The chemical problem on this RelE/ParE family toxin, from a Bacteroidota type II toxin-antitoxin system, is that greasy and charged side chains share one mostly helical surface, with a strand along its edge. A binder has to cover the nonpolar parts without stranding the polar groups away from water or a partner. Here the binder is a 126-residue nanobody.

Target sequence: MTPSNIIWSPTARLTYFNILEYLNEKWTIKELKFFINRTETVIQNISIHPKLYSYSKESDIYKCVLVKQVSLFYIIKDEYVELLIFWDNRQDLTKLSNI

Starting nanobody: QVQLQESGGGLVQAGGSLRLSCAASGRLVSFFPYGWYRQAPGKEREFVATITTLDSTNYADSVKGRFTISRDNAKNTVYLQMNSLKPEDTAVYYCAATIFPLSVSQRRRERNYDYWGQGTQVTVSS

The two are predicted to dock like this:
Amino acid sequence: MTPSNIIWSPTARLTYFNILEYLNEKWTIKELKFFINRTETVIQNISIHPKLYSYSKESDIYKCVLVKQVSLFYIIKDEYVELLIFWDNRQDLTKLSNI
Amino acid sequence: QVQLQESGGGLVQAGGSLRLSCAASGRLVSFFPYGWYRQAPGKEREFVATITTLDSTNYADSVKGRFTISRDNAKNTVYLQMNSLKPEDTAVYYCAATIFPLSVSQRRRERNYDYWGQGTQVTVSS
Repeated sequence: MTPSNIIWSPTARLTYFNILEYLNEKWTIKELKFFINRTETVIQNISIHPKLYSYSKESDIYKCVLVKQVSLFYIIKDEYVELLIFWDNRQDLTKLSNI
Repeated sequence: QVQLQESGGGLVQAGGSLRLSCAASGRLVSFFPYGWYRQAPGKEREFVATITTLDSTNYADSVKGRFTISRDNAKNTVYLQMNSLKPEDTAVYYCAATIFPLSVSQRRRERNYDYWGQGTQVTVSS
């Protein structure tokens, strides 16, 4: 089994960083470390099993709920998987169409 | 922004030891993976070791059992303890970091690290 290459889009990098800043400001270090470890685990799972998580046939986009408040959206391409955005689940999902 | 500065290189006889340090500055630097890479003259840069926030480590086969990567989050410093040094360990050693979680295979690939130090020379004489 050859792991898929994972590419972080500019939006995914920005939104991940913003979530880390928020967690660092408003939560404990334990929650911050948990989120980082959870994200690393999910990325490893996607690399090995890209189709493991929830799939939207309409958009061809996959979704993993990282924690209650944050989901990761990604897409599978021919030679790699692209991480699209880390999304606050309380936000209006219509904004995702701008990705 | 993240800045990395290596130190601790030098000249050492085969069988000797050195400890390299990588001092990190910037926001959230204590929470991200780090790696050590090295480049011998005329060769491509190669992976040496990596460590995560949770102290999970991984090593190149050529250094496993001889080198130990560690971190001190109070000092924002990552270390590479190098024991039983050999002439083939002679290289410029680079510290690298990224602010994003990486899979095990990604941490072994230099292109996935956004920040690099200037390097420190290690020379192992026979």

All structures and binding changes here are computed from predicted interfaces, not measured. Each variant is built on the current lead, meaning the best design so far, and compared with it. Numbering runs sequentially along each chain rather than following an antibody scheme.

## Variant 1: S103T and V104S

In the binder's CDR3, Ser103 rests against target Gln44, and Val104 makes a backbone hydrogen bond to the same residue. What this pair does, basically, is boost predicted binding, so it becomes the current lead.

Thr103 reaches target Ile43 as well as Gln44, while Ser104 keeps the backbone bond. Over in CDR1, Leu28 adds contacts with target Phe17 and Glu21. Threonine's extra methyl plausibly suits the nonpolar Ile43, though this variant cannot separate the two substitutions.

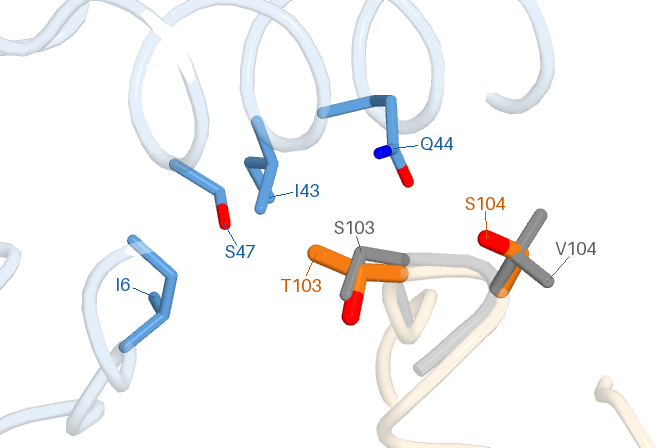
S103T and V104S beside target Ile6, Ile43, Gln44 and Ser47, with old side chains gray, new ones orange and target residues blue. Dashes in these pictures mark polar contacts in a single prediction; some don't hold up in repeat predictions, and the text doesn't count them.

## Variant 2: T53A

Thr53 in CDR2 lies against target Lys33 and Ile36. For the T53A variant, we'd expect binding to be stronger than the current lead's, and it is carried forward.

Ala53 only grazes Ile36, so added contact doesn't explain the gain. Perhaps the smaller residue lets the loop settle without pressing a hydroxyl against a nonpolar surface.

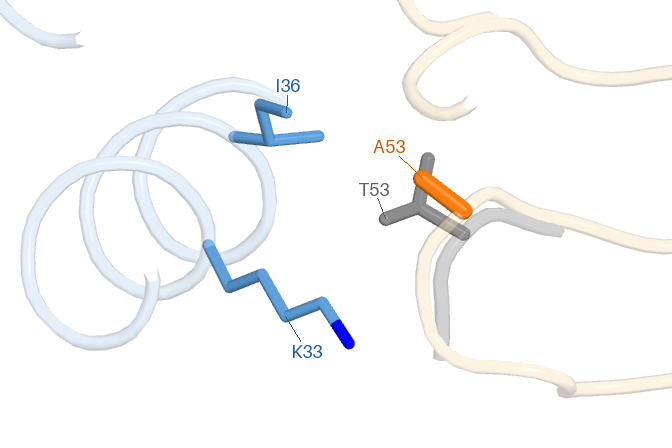
T53A with target Lys33 and Ile36.

## Variant 3: F32I

Phe32 in CDR1 meets another aromatic residue, target Phe17. If the binder takes on F32I, its engagement with the target will likely be impaired.

Ile32 finds no stable contact, and binder Leu28 loses touch with target Glu21. A shorter, branched side chain probably cannot span the gap that the ring fills.

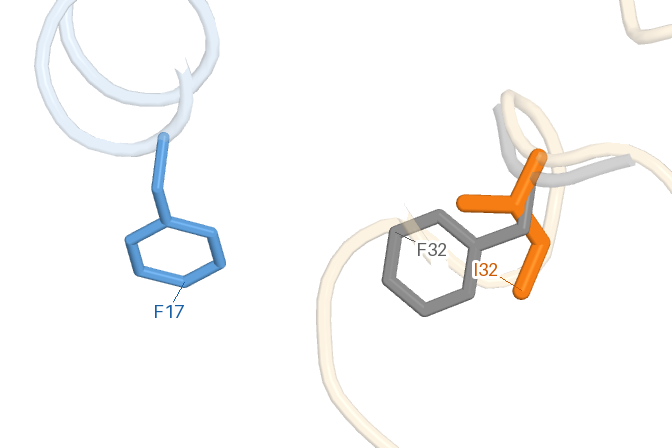
F32I with target Phe17.

## Variant 4: F100P and T103S

In CDR3, Phe100 sits among target Trp8, Arg13 and Tyr16, while Thr103 touches target Ile43 and Gln44. In the computational screen, this pair is predicted to weaken binding greatly.

The model gives no reliable bound arrangement. Proline removes a ring that contacts three residues and restricts the backbone, and serine gives up a methyl, so either could contribute.

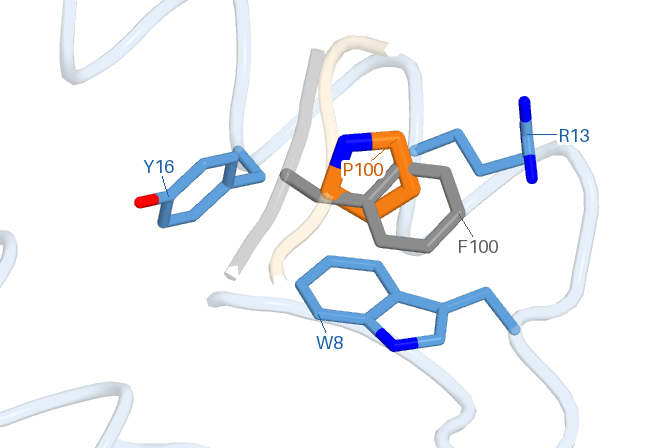
F100P with target Trp8, Arg13 and Tyr16.

## Variant 5: Q106Y

Gln106 in CDR3 hydrogen-bonds to the backbone of Ile6, on the target's strand. Once Q106Y is introduced, the modelled interaction weakens.

Tyr106 bonds instead to the backbone of target Ser4 and Asn5, and leans on Asn5. Binder Phe31 also loses target Lys33, and binder Ile99 loses target Phe17. The longer side chain seems to overshoot Ile6, and its new bonds apparently don't repay the losses.

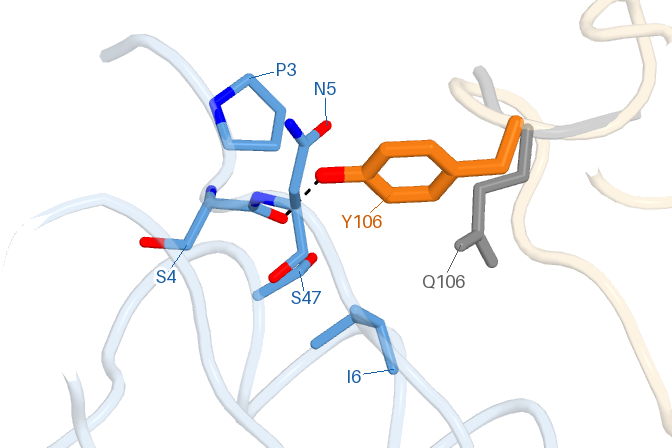
Q106Y near target Ser4, Asn5 and Ile6.

## Variant 6: L28W and F32W

Leu28 in CDR1 nestles among target Phe17, Leu20, Glu21 and Asn24, and binder Phe32 shares Phe17. Basically, the two tryptophans reduce predicted binding sharply.

There is no dependable complex to inspect. Two large indole rings may overcrowd this patch, but neither can be blamed individually.

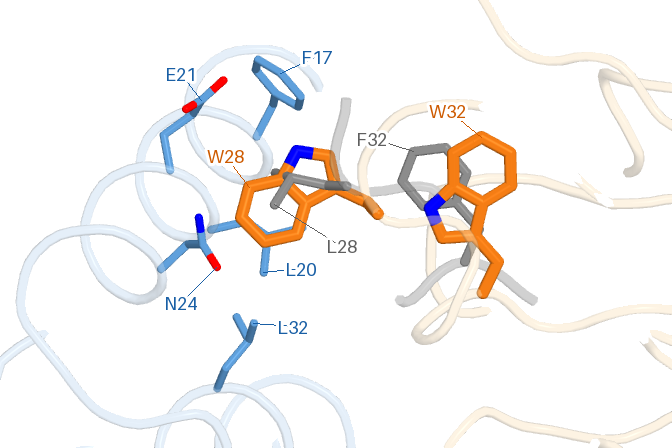
L28W and F32W near target Phe17, Leu20, Glu21 and Asn24.

## Variant 7: L28I and Q106P

Binder Leu28 covers that same helical patch, while binder Gln106 holds the target's Ile6 backbone. For this variant, we'd expect binding to be much weaker than the current lead's.

The binder's placement is too uncertain to read contacts from. Proline cannot reproduce glutamine's side-chain hydrogen bonding, and isoleucine branches closer to the backbone than leucine does, so both regions may suffer.

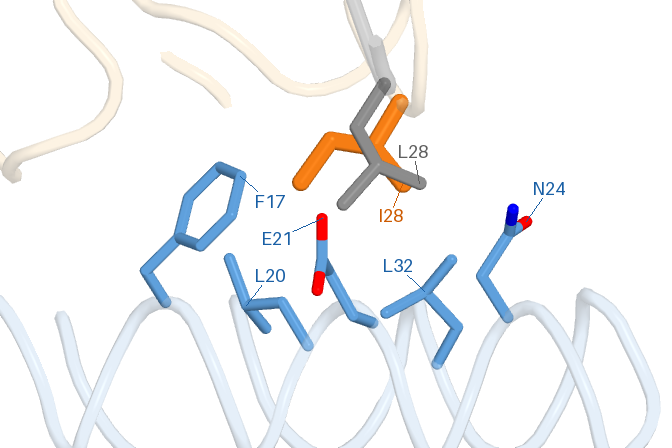
L28I near target Phe17, Leu20, Glu21 and Asn24.

## Variant 8: F100H and R107K

Phe100 in CDR3 contacts target Trp8, Arg13 and Tyr16, and Arg107 in the same loop forms a salt bridge with target Glu40. If the binder takes on both substitutions, its engagement is predicted to be greatly enhanced. This becomes the current lead.

His100 keeps all three contacts and adds hydrogen bonds to Trp8 and Arg13, while Lys107 preserves the salt bridge. Binder Ser104 gains another hydrogen bond to target Gln44, binder Ile99 moves from target Phe17 to Arg13, and binder Phe31 lets go of target Lys33.

Histidine is an attractive explanation because it offers both a flat face for packing and nitrogens for polar partners. Still, neither substitution is tested alone, so the credit belongs to the pair.

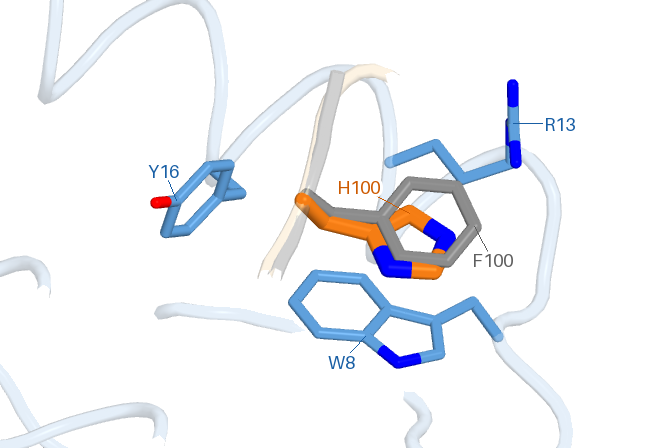
F100H with target Trp8, Arg13 and Tyr16.

## Variant 9: Q106N and K107G

Binder Gln106 now hydrogen-bonds to target Asn5 as well as the Ile6 backbone, and its neighbor Lys107 pairs with target Glu40. Computationally, changing both is predicted to weaken binding severely.

No trustworthy complex emerges. Asparagine keeps the amide but is one carbon shorter, and glycine removes the charge and loosens the backbone, so two adjacent anchors may fail together.

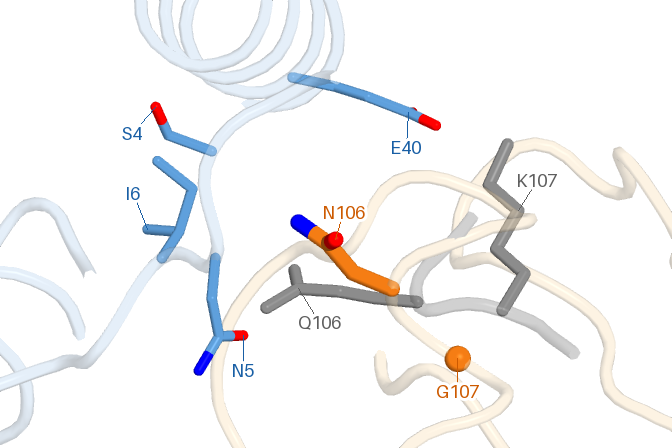
Q106N and K107G with target Ser4, Asn5, Ile6 and Glu40.

## Variant 10: P101I

Pro101 in CDR3 tucks among target Trp8, Tyr16, Thr39 and Glu40. Once P101I is introduced, the predicted interaction weakens greatly.

Ile101 retains all of these except Trp8. Binder His100 loses its Trp8 hydrogen bond and its Tyr16 contact, and binder Phe32 comes off target Phe17. That spread suggests proline's rigid ring shapes the loop and positions its neighbor.

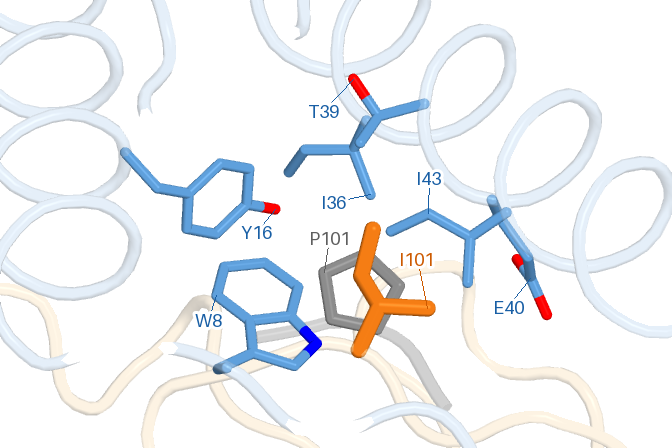
P101I among target Trp8, Tyr16, Thr39 and Glu40.

## Variant 11: L28R

This substitution changes only binder Leu28, which touches target Phe17, Leu20, Glu21 and Asn24. What L28R does is cut predicted binding by a wide margin.

Arg28 keeps Phe17 and Glu21 but loses Leu20 and Asn24, and no salt bridge to Glu21 appears. The patch seems to reward compact nonpolar packing more than an opposite charge.

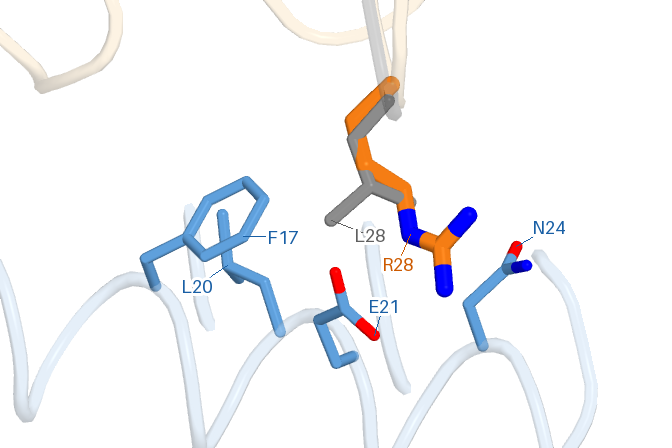
L28R with target Phe17, Leu20, Glu21 and Asn24.

## Variant 12: Q106W

Gln106 links CDR3 to target Asn5 and the Ile6 backbone. For Q106W, we'd expect binding to be far weaker than the current lead's.

Trp106 lies against target Ser4 and Asn5 and hydrogen-bonds to the Ser4 backbone. As with tyrosine, the Ile6 bond disappears, suggesting that where the bond lands matters more than simply having one.

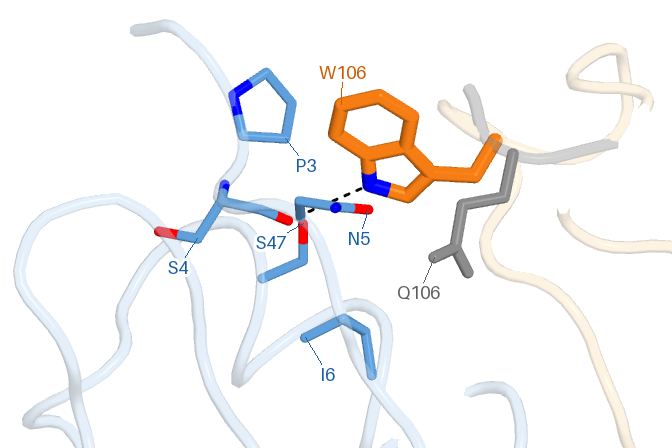
Q106W near target Ser4, Asn5 and Ile6.

## Variant 13: T98E and P101L

In CDR3, Thr98 just brushes target Arg13, while Pro101 contacts target Trp8, Tyr16, Thr39 and Glu40. If the binder takes on this pair, its engagement is expected to be badly impaired.

The model cannot place the binder with confidence, so there is no evidence that Glu98 pairs with Arg13. Losing proline is a reasonable suspect given P101I, though the glutamate may also hurt.

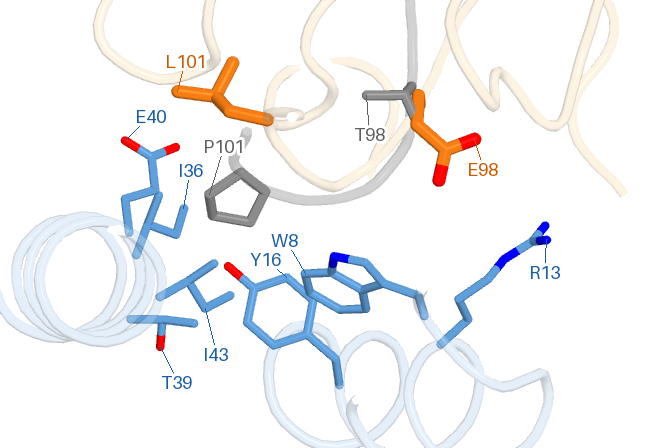
T98E and P101L near target Trp8, Arg13, Tyr16, Thr39 and Glu40.

## Variant 14: T103S

Binder Thr103 sits against Ile43 and Gln44 on a target helix. In the screen, T103S alone is predicted to weaken binding.

Ser103 only skims target Ile43, Gln44 and Ser47, although binder Gln106 gains packing against target Ile6. This comparison isolates threonine's methyl group and supports the idea that it fills useful space.

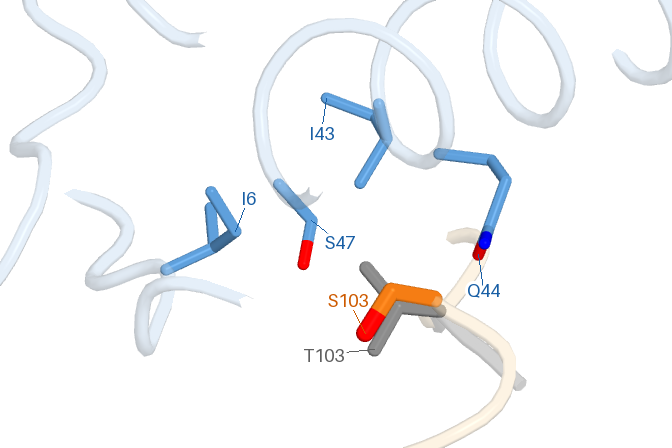
T103S with target Ile6, Ile43, Gln44 and Ser47.

## Variant 15: A53E and T103V

Ala53 in CDR2 now rests on target Ile36, and Thr103 in CDR3 on target Ile43 and Gln44. Once both substitutions are introduced, the computed interaction weakens sharply.

Glu53 still touches Ile36 but brings its negative charge close to target Glu40. Val103 contacts target Ile6, Ile43, Gln44 and Ser47, while binder Pro101 loses target Thr39. Charge repulsion is a plausible cause, but valine's own effect is unresolved despite its broader contact.

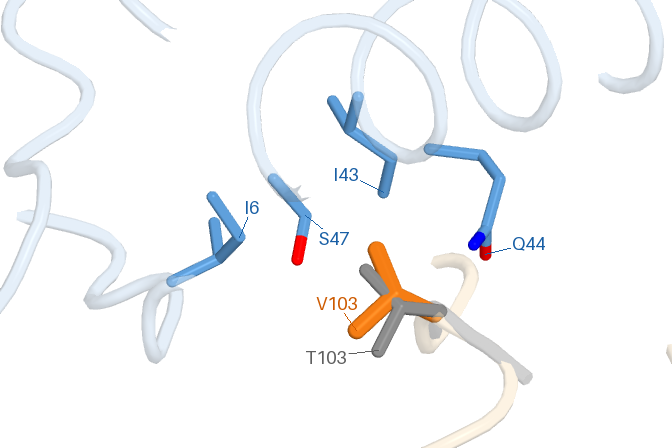
T103V with target Ile6, Ile43, Gln44 and Ser47.

## Variant 16: Q106L

Binder Gln106 supplies hydrogen bonds to target Asn5 and the Ile6 backbone. What Q106L does, basically, is reduce predicted binding a great deal.

Leu106 touches Ile6, but its side chain cannot hydrogen-bond. Binder His100 also loses its hold on target Arg13, and binder Lys107 its salt bridge with target Glu40. The amide therefore seems to help seat much of CDR3, which similar size alone cannot do.

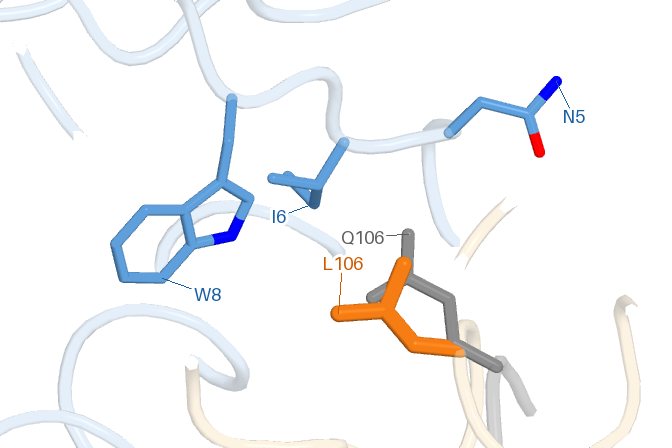
Q106L with target Asn5, Ile6 and Trp8.

## What the predictions favor

The best design overall is variant 8, carrying T53A, F100H, S103T, V104S and R107K. Its interface is modelled with confidence, and its predicted binding is far stronger than the starting nanobody's.

Final sequence: QVQLQESGGGLVQAGGSLRLSCAASGRLVSFFPYGWYRQAPGKEREFVATITALDSTNYADSVKGRFTISRDNAKNTVYLQMNSLKPEDTAVYYCAATIHPLTSSQKRRERNYDYWGQGTQVTVSS

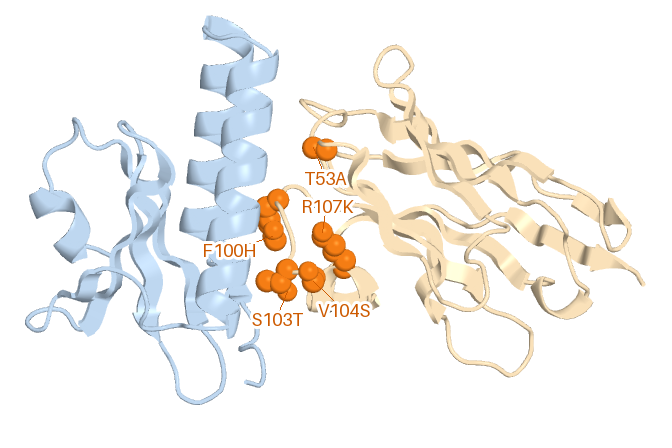
The whole final complex, with the target pale blue, the binder pale orange and side chains that differ from the start as orange spheres.

In CDR1, the predictions favor fitted nonpolar side chains: Leu28 and Phe32 around target Phe17, with binder Phe31 covering target Ile29, Leu32 and Ile36. In CDR2 they favor a small, neutral Ala53. Salt bridges accompany this packing, from binder Arg27, Lys107 and Asp114 to target Glu21, Glu40 and Arg13 respectively, though none is tested in isolation.

In CDR3, they favor a polar ring at 100 (tested together with Lys107), proline at 101, threonine at 103 beside a hydrogen-bonding Ser104, and glutamine at 106 to reach the target's strand backbone.

On the binder, the predictions argue against arginine at 28, isoleucine at 32 or 101, serine at 103, and aromatic or purely nonpolar replacements at 106. More tentatively, avoid crowding CDR1 with tryptophans or placing an acid beside target Glu40.